Biochemist: How does a nanobody grip a site that mixes greasy helical side chains, charged arginines and a strand's polar backbone? That is the problem posed by this polymerase nucleotidyl transferase domain-containing protein from Sphingomonadales.

Target: MTRILEVFGFGSFFRGAKDAKDIDILLIHQSSDPASCRFAIECKAHFQHHLPNVDVVMLSKTEEAQKQFIAKSGALGLGTIASKDSRMQVSNMARLIIRRNEITTEVPSC

Starting nanobody: EVQLLESGGGLVQPGGSLRLSCAASGRTSSIYNMGWFRQAPGKGREFVATISGDDGSTYYGDSVKGRFTISRDNSKNTAYLQMNSLRAEDTAVYYCAANQVNVPKYSDSLYYLYWGQGTQVTVSS

In silico complex, binder last:
């Protein structure tokens, strides 16, 4: 059974603030069963390995439906992580996050 | 790592056709989307087309819809852009782009990690 984790970015880092030091990430796991929770925790650890100063919020789909965190925070969708290749997919997503920030915070002089 | 190499650019008359190729090398088995963006002098980078590695779905920018066709040969790790009915406003450097993450927005260049060096397309009489 392939589990899917939805990943969002929020906070000033993803809004392009030049002096934002914290990378705020939201993980949405599909269910509250132990395997789904372990998958989310594993991905959180992989993000923490690849991204300095990352803050991770984890919610189930049900909790997100109740809290409306995505709408209230203006979170930006970053994609999904599948349980099959989660270590590689998190690494690729972390590189995308850093690359995106370099582009959006760069101040062109020309 | 993934490297992208464009080819097929050149000079063509209005109403003509060109076919661009983008050959991917390296860790190509994890590529999700391959696509094309273009940049005309003095303008920002514009989305042209993308093809999903997941289900082969294709997406086009409004300015090229109906004239351009994207396709992909997974056995060669190559994407193709067939450009028909070319116009002067299609003159630009065309960039191949790829990602390795299932992203929510294929038309946004910020979701593509890998880029080719570009190939010039000039439509001129």
């Amino acid at each position: 059974m392939t589990r899917i984790l939805e990943v969002f970015g929020f906070g000033s880092f993803f809004r392009g603030a030049k002096d934002a030091k914290d990378i705020d990430i939201l993980l949405i796991h599909q269910s509250s069963d132990p395997a789904s929770c372990r998958f989310a925790i594993e991905c959180k650890a992989h993000f923490q390995h690849h991204l300095p100063n990352v803050d991770v919020v984890m919610l189930s789909k049900t909790e997100e439906a109740q809290k409306q965190f995505i709408a209230k925070s203006g979170a930006l969708g970053l994609g999904t992580i599948a349980s099959k290749d989660s270590r590689m997919q998190v690494s690729n997503m972390a590189r995308l996050i850093i690359r995106r920030n370099e582009i959006t915070t760069e101040v062109p002089s020309c | 790592e993934v490297q992208l190499l464009e080819s097929g650019g050149g000079l063509v008359q209005p109403g003509g056709s060109l076919r661009l190729s983008c050959a991917a090398s390296g860790r190509t088995s994890s590529i999700y989307n391959m696509g094309w963006f273009r940049q005309a002098p003095g303008k920002g980078r514009e989305f042209v087309a993308t093809i999903s590695g997941d289900d082969g779905s294709t997406y086009y920018g409004d300015s090229v819809k109906g004239r351009f066709t994207i396709s992909r040969d997974n056995s060669k790790n190559t994407a193709y852009l067939q450009m028909n009915s070319l116009r002067a406003e299609d003159t630009a450097v065309y960039y191949c782009a790829a990602n390795q993450v299932n992203v929510p927005k294929y038309s946004d260049s910020l979701y593509y990690l890998y880029w080719g060096q570009g190939t010039q397309v000039t439509v001129s009489s």

Structural biologist: Every structure and effect here is predicted, and none rests on binding measurements. Numbering runs sequentially along each chain, not by an antibody scheme. Each trial mutates the parent, the best nanobody so far.

Biochemist: CDR3's Leu110 rests against target Arg100, Ile103 and Thr104. True or false: p.Leu110Arg would outperform the parent.

Structural biologist: False, it is predicted to underperform. No reliable pose emerges, perhaps because target Arg100 repels the added positive charge.

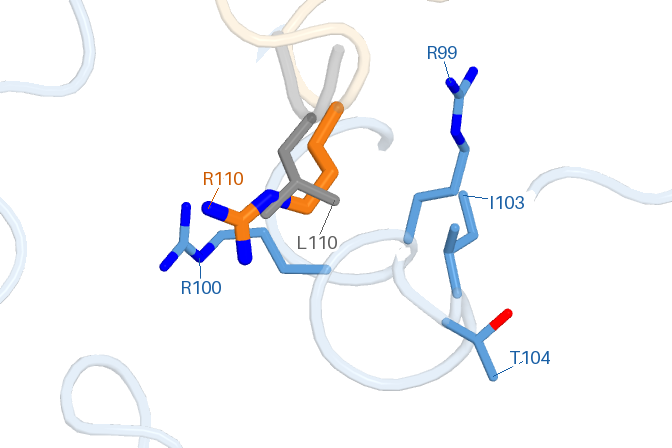
p.Leu110Arg near target Arg100, Ile103 and Thr104, with the old side chain gray, the new one orange and target residues blue. The close-ups each come from a single predicted structure, whose polar contacts are dashed; the text goes by what most predictions agree on, which may be fewer bonds.

Biochemist: Gly53, in CDR2, has no consistent target contact. Keep or toss p.Gly53Lys?

Structural biologist: Either; predicted binding is essentially unchanged, so the parent stays. Lysine finds no steady partner.

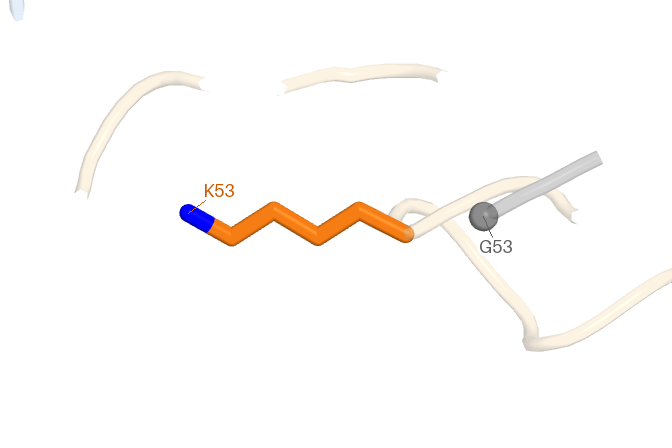
p.Gly53Lys, with no target residue close enough to draw.

Biochemist: CDR3's Leu113 lies against target Arg95 and Arg99. Is p.Leu113Phe predicted to bind more strongly?

Structural biologist: No, more weakly, and its placement is uncertain. A rigid ring may fit this helical surface poorly.

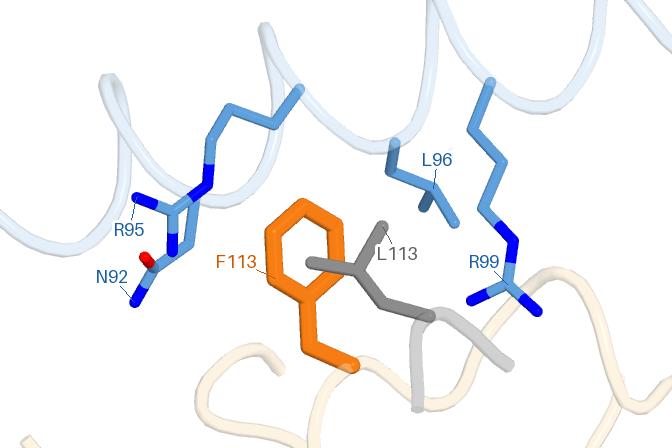
p.Leu113Phe near target Asn92, Arg95, Leu96 and Arg99.

Biochemist: CDR1's Tyr32 grazes target Gln89, and CDR3's Tyr114 hydrogen-bonds to target Arg95. True or false: p.Tyr32Thr with p.Tyr114Ile would beat the parent.

Structural biologist: False, they are predicted to tie, and the parent stays. Neither replacement holds a contact, suggesting that hydrogen bond is dispensable.

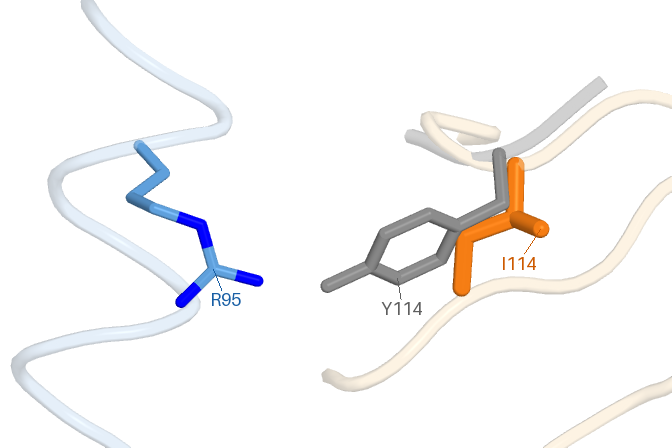
p.Tyr114Ile beside target Arg95.

Biochemist: CDR3's Gln100 touches target Asn92, while Leu110 meets target Arg100, Ile103 and Thr104. Keep or toss p.Gln100Arg with p.Leu110Phe?

Structural biologist: Toss; predicted binding worsens, with no dependable pose. Charge or bulk could be responsible, but the mutations cannot be separated.

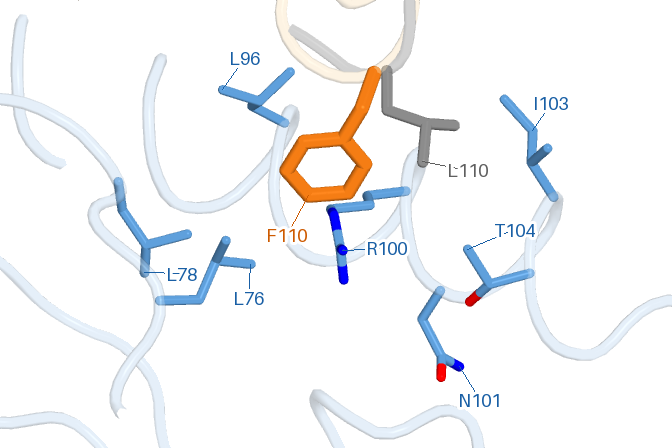
p.Leu110Phe overlaid on the parent's pose, near target Leu96, Arg100, Ile103 and Thr104.

Biochemist: CDR1's Ser30 touches target Met88, and Tyr114 still bonds to target Arg95. Is p.Ser30Asn with p.Tyr114Phe predicted to bind more strongly?

Structural biologist: Yes, it appears to, and becomes the parent. Asn30 keeps Met88 and hydrogen-bonds to target Asp85, while Phe114 has no steady contact. Binder Val101 gains target Gln89, binder Tyr112's backbone bonds to target Arg99, and Leu113 trades that arginine for target Asn92, which binder Gln100 releases. The longer amide's reach may help, but neither mutation earns sole credit.

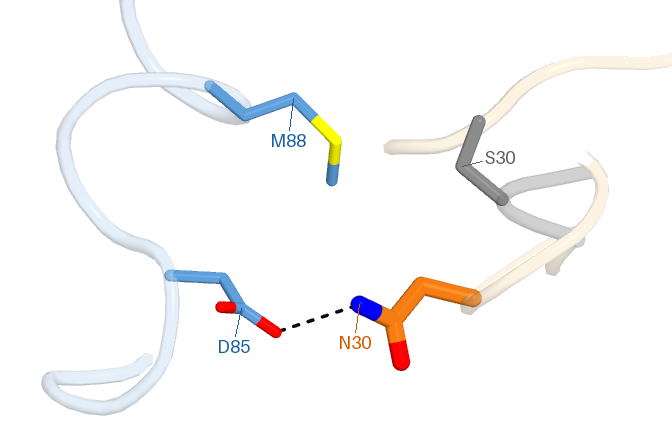
p.Ser30Asn beside target Asp85 and Met88.

Biochemist: CDR3's Pro104 sits against Leu78 on a target strand. True or false: p.Pro104Tyr would outperform the parent.

Structural biologist: True, by a large predicted margin, making it the parent. Tyr104 lies along target Gly77 through Thr80, hydrogen-bonds to target Glu6 and forms a backbone-to-backbone hydrogen bond with Leu78. Binder Arg27 also reaches target Met88. Proline lacks a backbone NH, so replacing it probably helps strand pairing, while the ring covers surface that the glycines leave open.

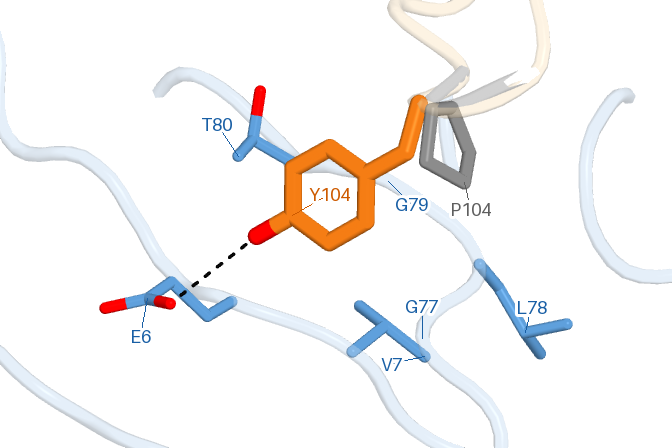
p.Pro104Tyr with target Glu6 and Gly77 through Thr80.

Biochemist: Gln100 now only brushes target Met88, Gln89 and Asn92. Keep or toss p.Gln100Glu?

Structural biologist: Toss; modelled binding worsens. Glu100 contacts Asn92, but binder Glu1 loses a salt bridge to target Arg95, and Asn30 its bond to target Asp85. The charge may unsettle neighboring interactions.

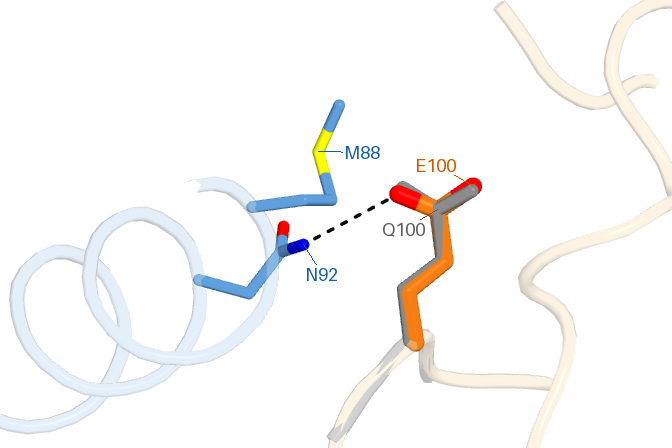
p.Gln100Glu near target Met88 and Asn92.

Biochemist: CDR1's Arg27 leans on target Met88. Is p.Arg27His predicted to bind more strongly?

Structural biologist: No, it appears comparable, so the parent stands. Histidine loses the contact, which presumably contributes little.

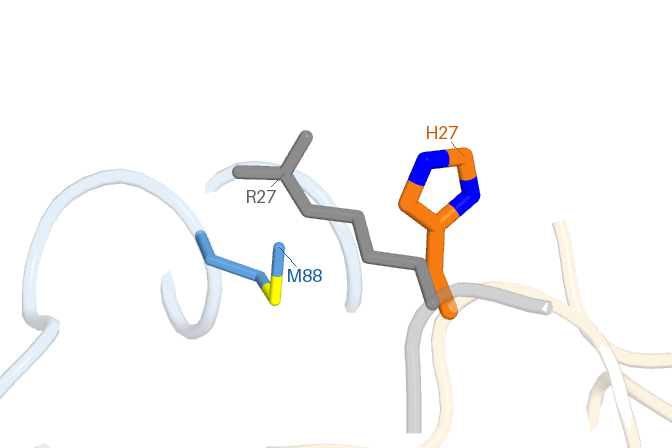
p.Arg27His near target Met88.

Biochemist: Tyr32 skims target Ala82 and Gln89. True or false: p.Tyr32Phe would beat the parent.

Structural biologist: False, a predicted tie, so tyrosine stays. Phe32 has no lasting contact, and the hydroxyl seems unimportant.

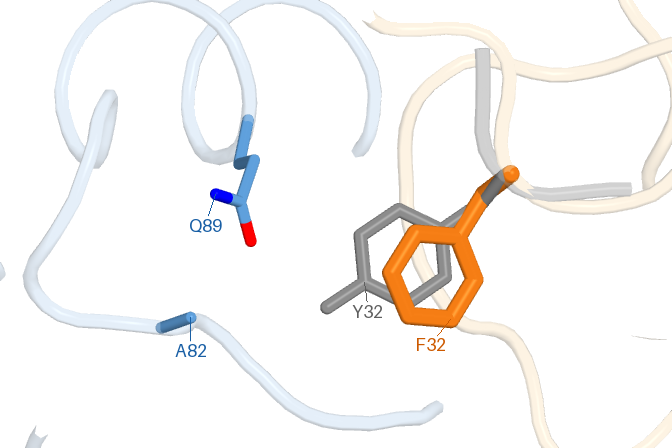
p.Tyr32Phe near target Ala82 and Gln89.

Biochemist: CDR3's Val101 nestles against the target's helical Gln89, Asn92 and Met93. Keep or toss p.Val101Ile?

Structural biologist: Toss; predicted binding worsens. Isoleucine keeps those partners and adds target Leu96, while binder Gln100 bonds to Asn92 and Arg27 leaves target Met88. These contacts don't explain the decline, though the space may be too tight.

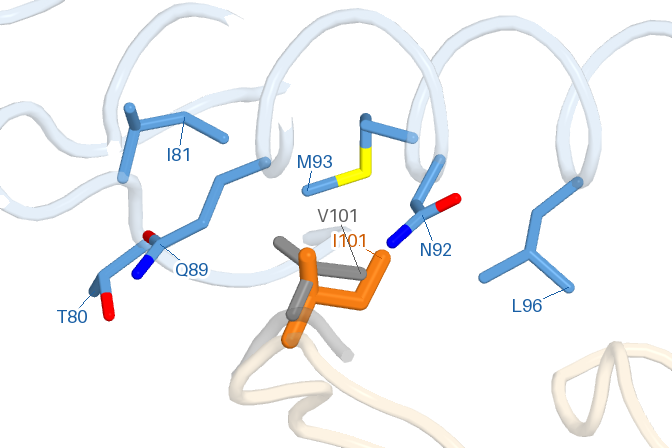
p.Val101Ile among target Thr80, Gln89, Asn92, Met93 and Leu96.

Biochemist: CDR3's Val103 only just reaches target Leu78, Gly79 and Leu96. Is p.Val103Phe predicted to bind more strongly?

Structural biologist: Yes, it appears stronger and becomes the parent. Phe103 settles against target Leu78, Met93 and Leu96, probably filling hydrophobic space between strand and helix that valine leaves empty.

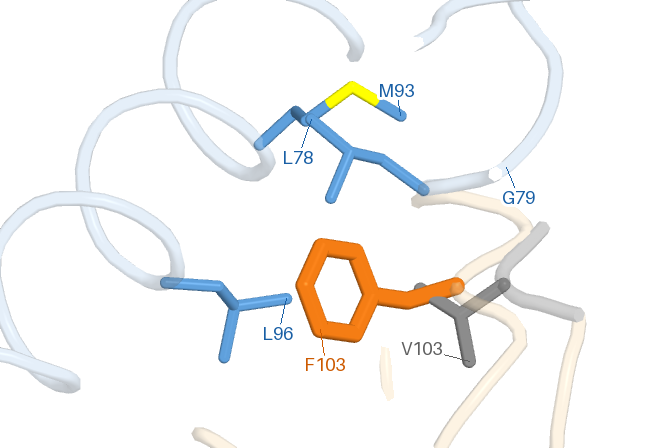
p.Val103Phe with target Leu78, Gly79, Met93 and Leu96.

Biochemist: Gly53 still has no steady partner, and Leu110 now rests on target Ile103. True or false: p.Gly53Lys with p.Leu110Phe would outperform the parent.

Structural biologist: False, it is expected to underperform. Lys53 stays unengaged, while Phe110 keeps Ile103 and adds a backbone hydrogen bond to target Arg99. Lysine alone is neutral in an earlier parent, which hints at the ring, but the contacts show no cause.

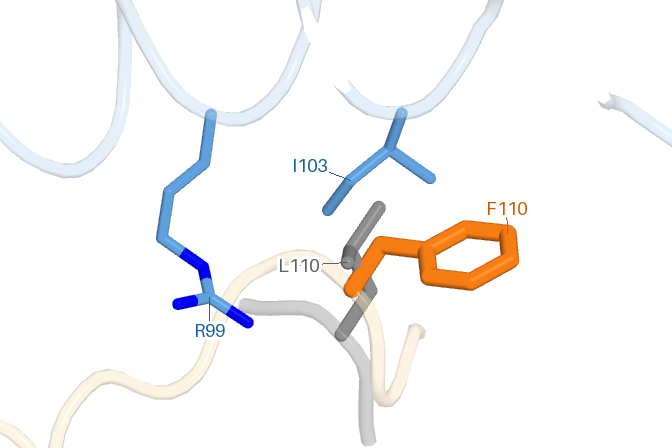
p.Leu110Phe near target Arg99 and Ile103.

Biochemist: Beside Leu110 and its contact with target Ile103, binder Tyr111 lies against target Arg100. Keep or toss p.Leu110Phe with p.Tyr111Asn?

Structural biologist: Either; predicted binding holds, and the parent stays. Phe110 retains Ile103, Asn111 merely grazes target Leu96, and Arg27 loses target Met88. Phenylalanine thus seems tolerable here, perhaps because its neighbor shrinks.

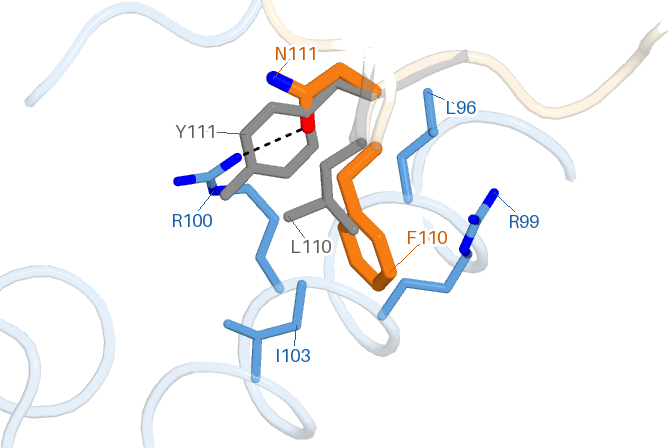
p.Leu110Phe and p.Tyr111Asn near target Leu96, Arg99, Arg100 and Ile103.

Biochemist: Val101 still sits against target Gln89, Asn92 and Met93. Is p.Val101Tyr predicted to bind more strongly?

Structural biologist: No, far more weakly, with no credible pose. Together with isoleucine, this suggests little room for anything larger than valine.

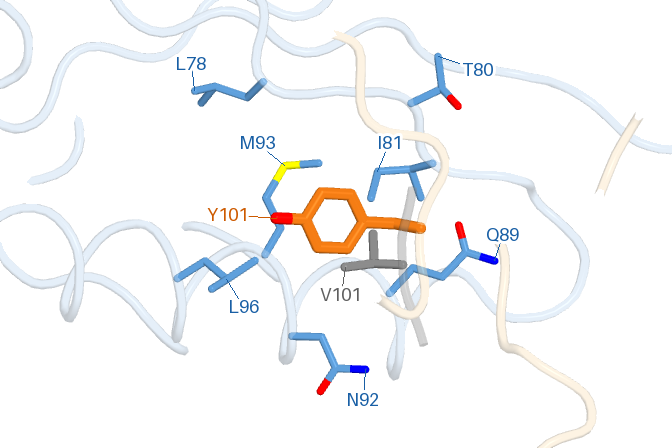
p.Val101Tyr among target Thr80, Gln89, Asn92, Met93 and Leu96.

Biochemist: CDR1's Ile31 makes no stable target contact. True or false: p.Ile31Leu would beat the parent.

Structural biologist: False, they tie in the predictions, so isoleucine stays. Leucine is equally unengaged, which probably explains it.

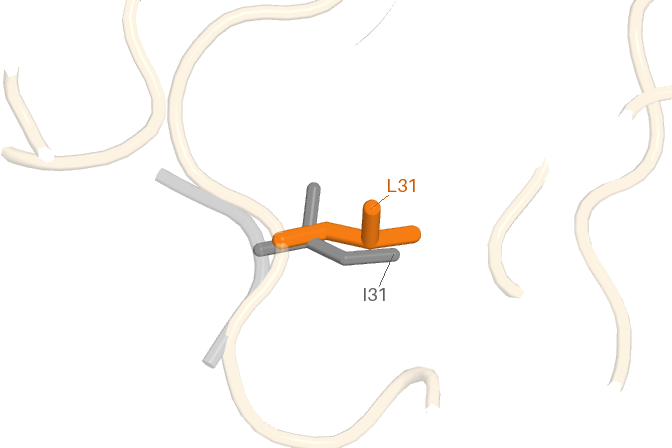
p.Ile31Leu, with no target residue near enough to show.

Biochemist: CDR3's Asn102 hydrogen-bonds with target Thr80, including backbone to backbone. Keep or toss p.Asn102Pro?

Structural biologist: Toss; predicted binding worsens sharply, and no pose is trustworthy. Proline removes both the side-chain amide and the backbone NH, and restricts the loop, probably disrupting strand pairing.

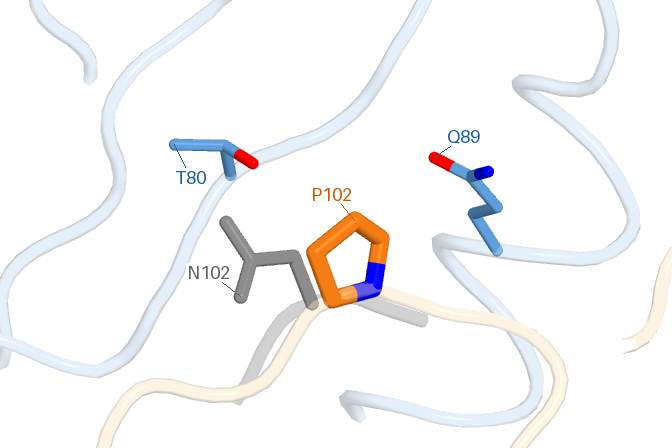
p.Asn102Pro near target Thr80 and Gln89.

Biochemist: Leu110 still touches target Ile103. Is p.Leu110Gln predicted to bind more strongly?

Structural biologist: No, it appears comparable, and leucine stays. Gln110 touches target Glu102 and makes a backbone hydrogen bond to target Arg99. Binder Tyr112 loses its own bond there, and Asn30 leaves target Met88. Gains and losses may cancel.

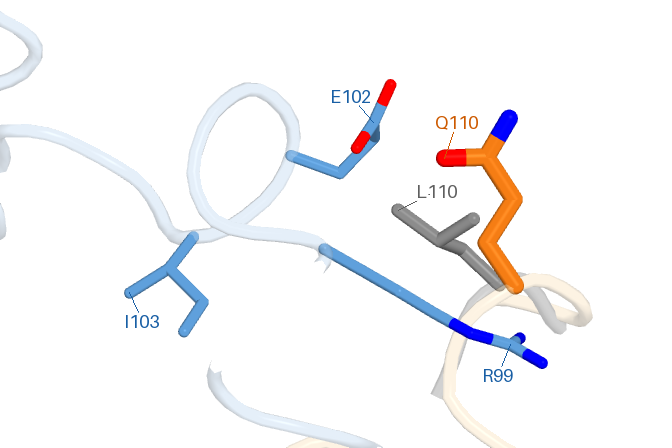
p.Leu110Gln near target Arg99, Glu102 and Ile103.

Biochemist: Which design comes out best?

Structural biologist: The one carrying p.Ser30Asn, p.Val103Phe, p.Pro104Tyr and p.Tyr114Phe. It is predicted to bind far better than the start, with moderate confidence in its modelled interface.

Final nanobody: EVQLLESGGGLVQPGGSLRLSCAASGRTSNIYNMGWFRQAPGKGREFVATISGDDGSTYYGDSVKGRFTISRDNSKNTAYLQMNSLRAEDTAVYYCAANQVNFYKYSDSLYYLFWGQGTQVTVSS

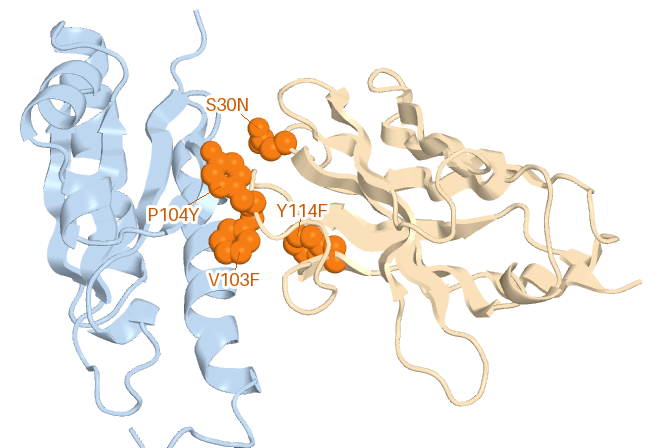
The final complex, with the target pale blue, the nanobody pale orange and side chains that differ from the start as orange spheres.

Biochemist: What does this target want from a binder?

Structural biologist: The predictions favor a CDR3 that pairs with the strand and fills the space beside the helix. That means small, hydrophobic Val101 against target Gln89, Asn92 and Met93; Asn102 hydrogen-bonding to target Thr80; aromatic Phe103 against target Leu78, Met93 and Leu96; and Tyr104 lying along the strand with its backbone free to pair. Aliphatic Leu113 suits the helix, and Asn30 offers target Asp85 a polar partner, though its benefit is not isolated.

They disfavor proline at binder positions 102 and 104, extra bulk at 101 and 113, glutamate at 100 and arginine at 110, where neutral glutamine is tolerated. Binder positions 27, 31, 32 and 53 look like poor places to seek gains.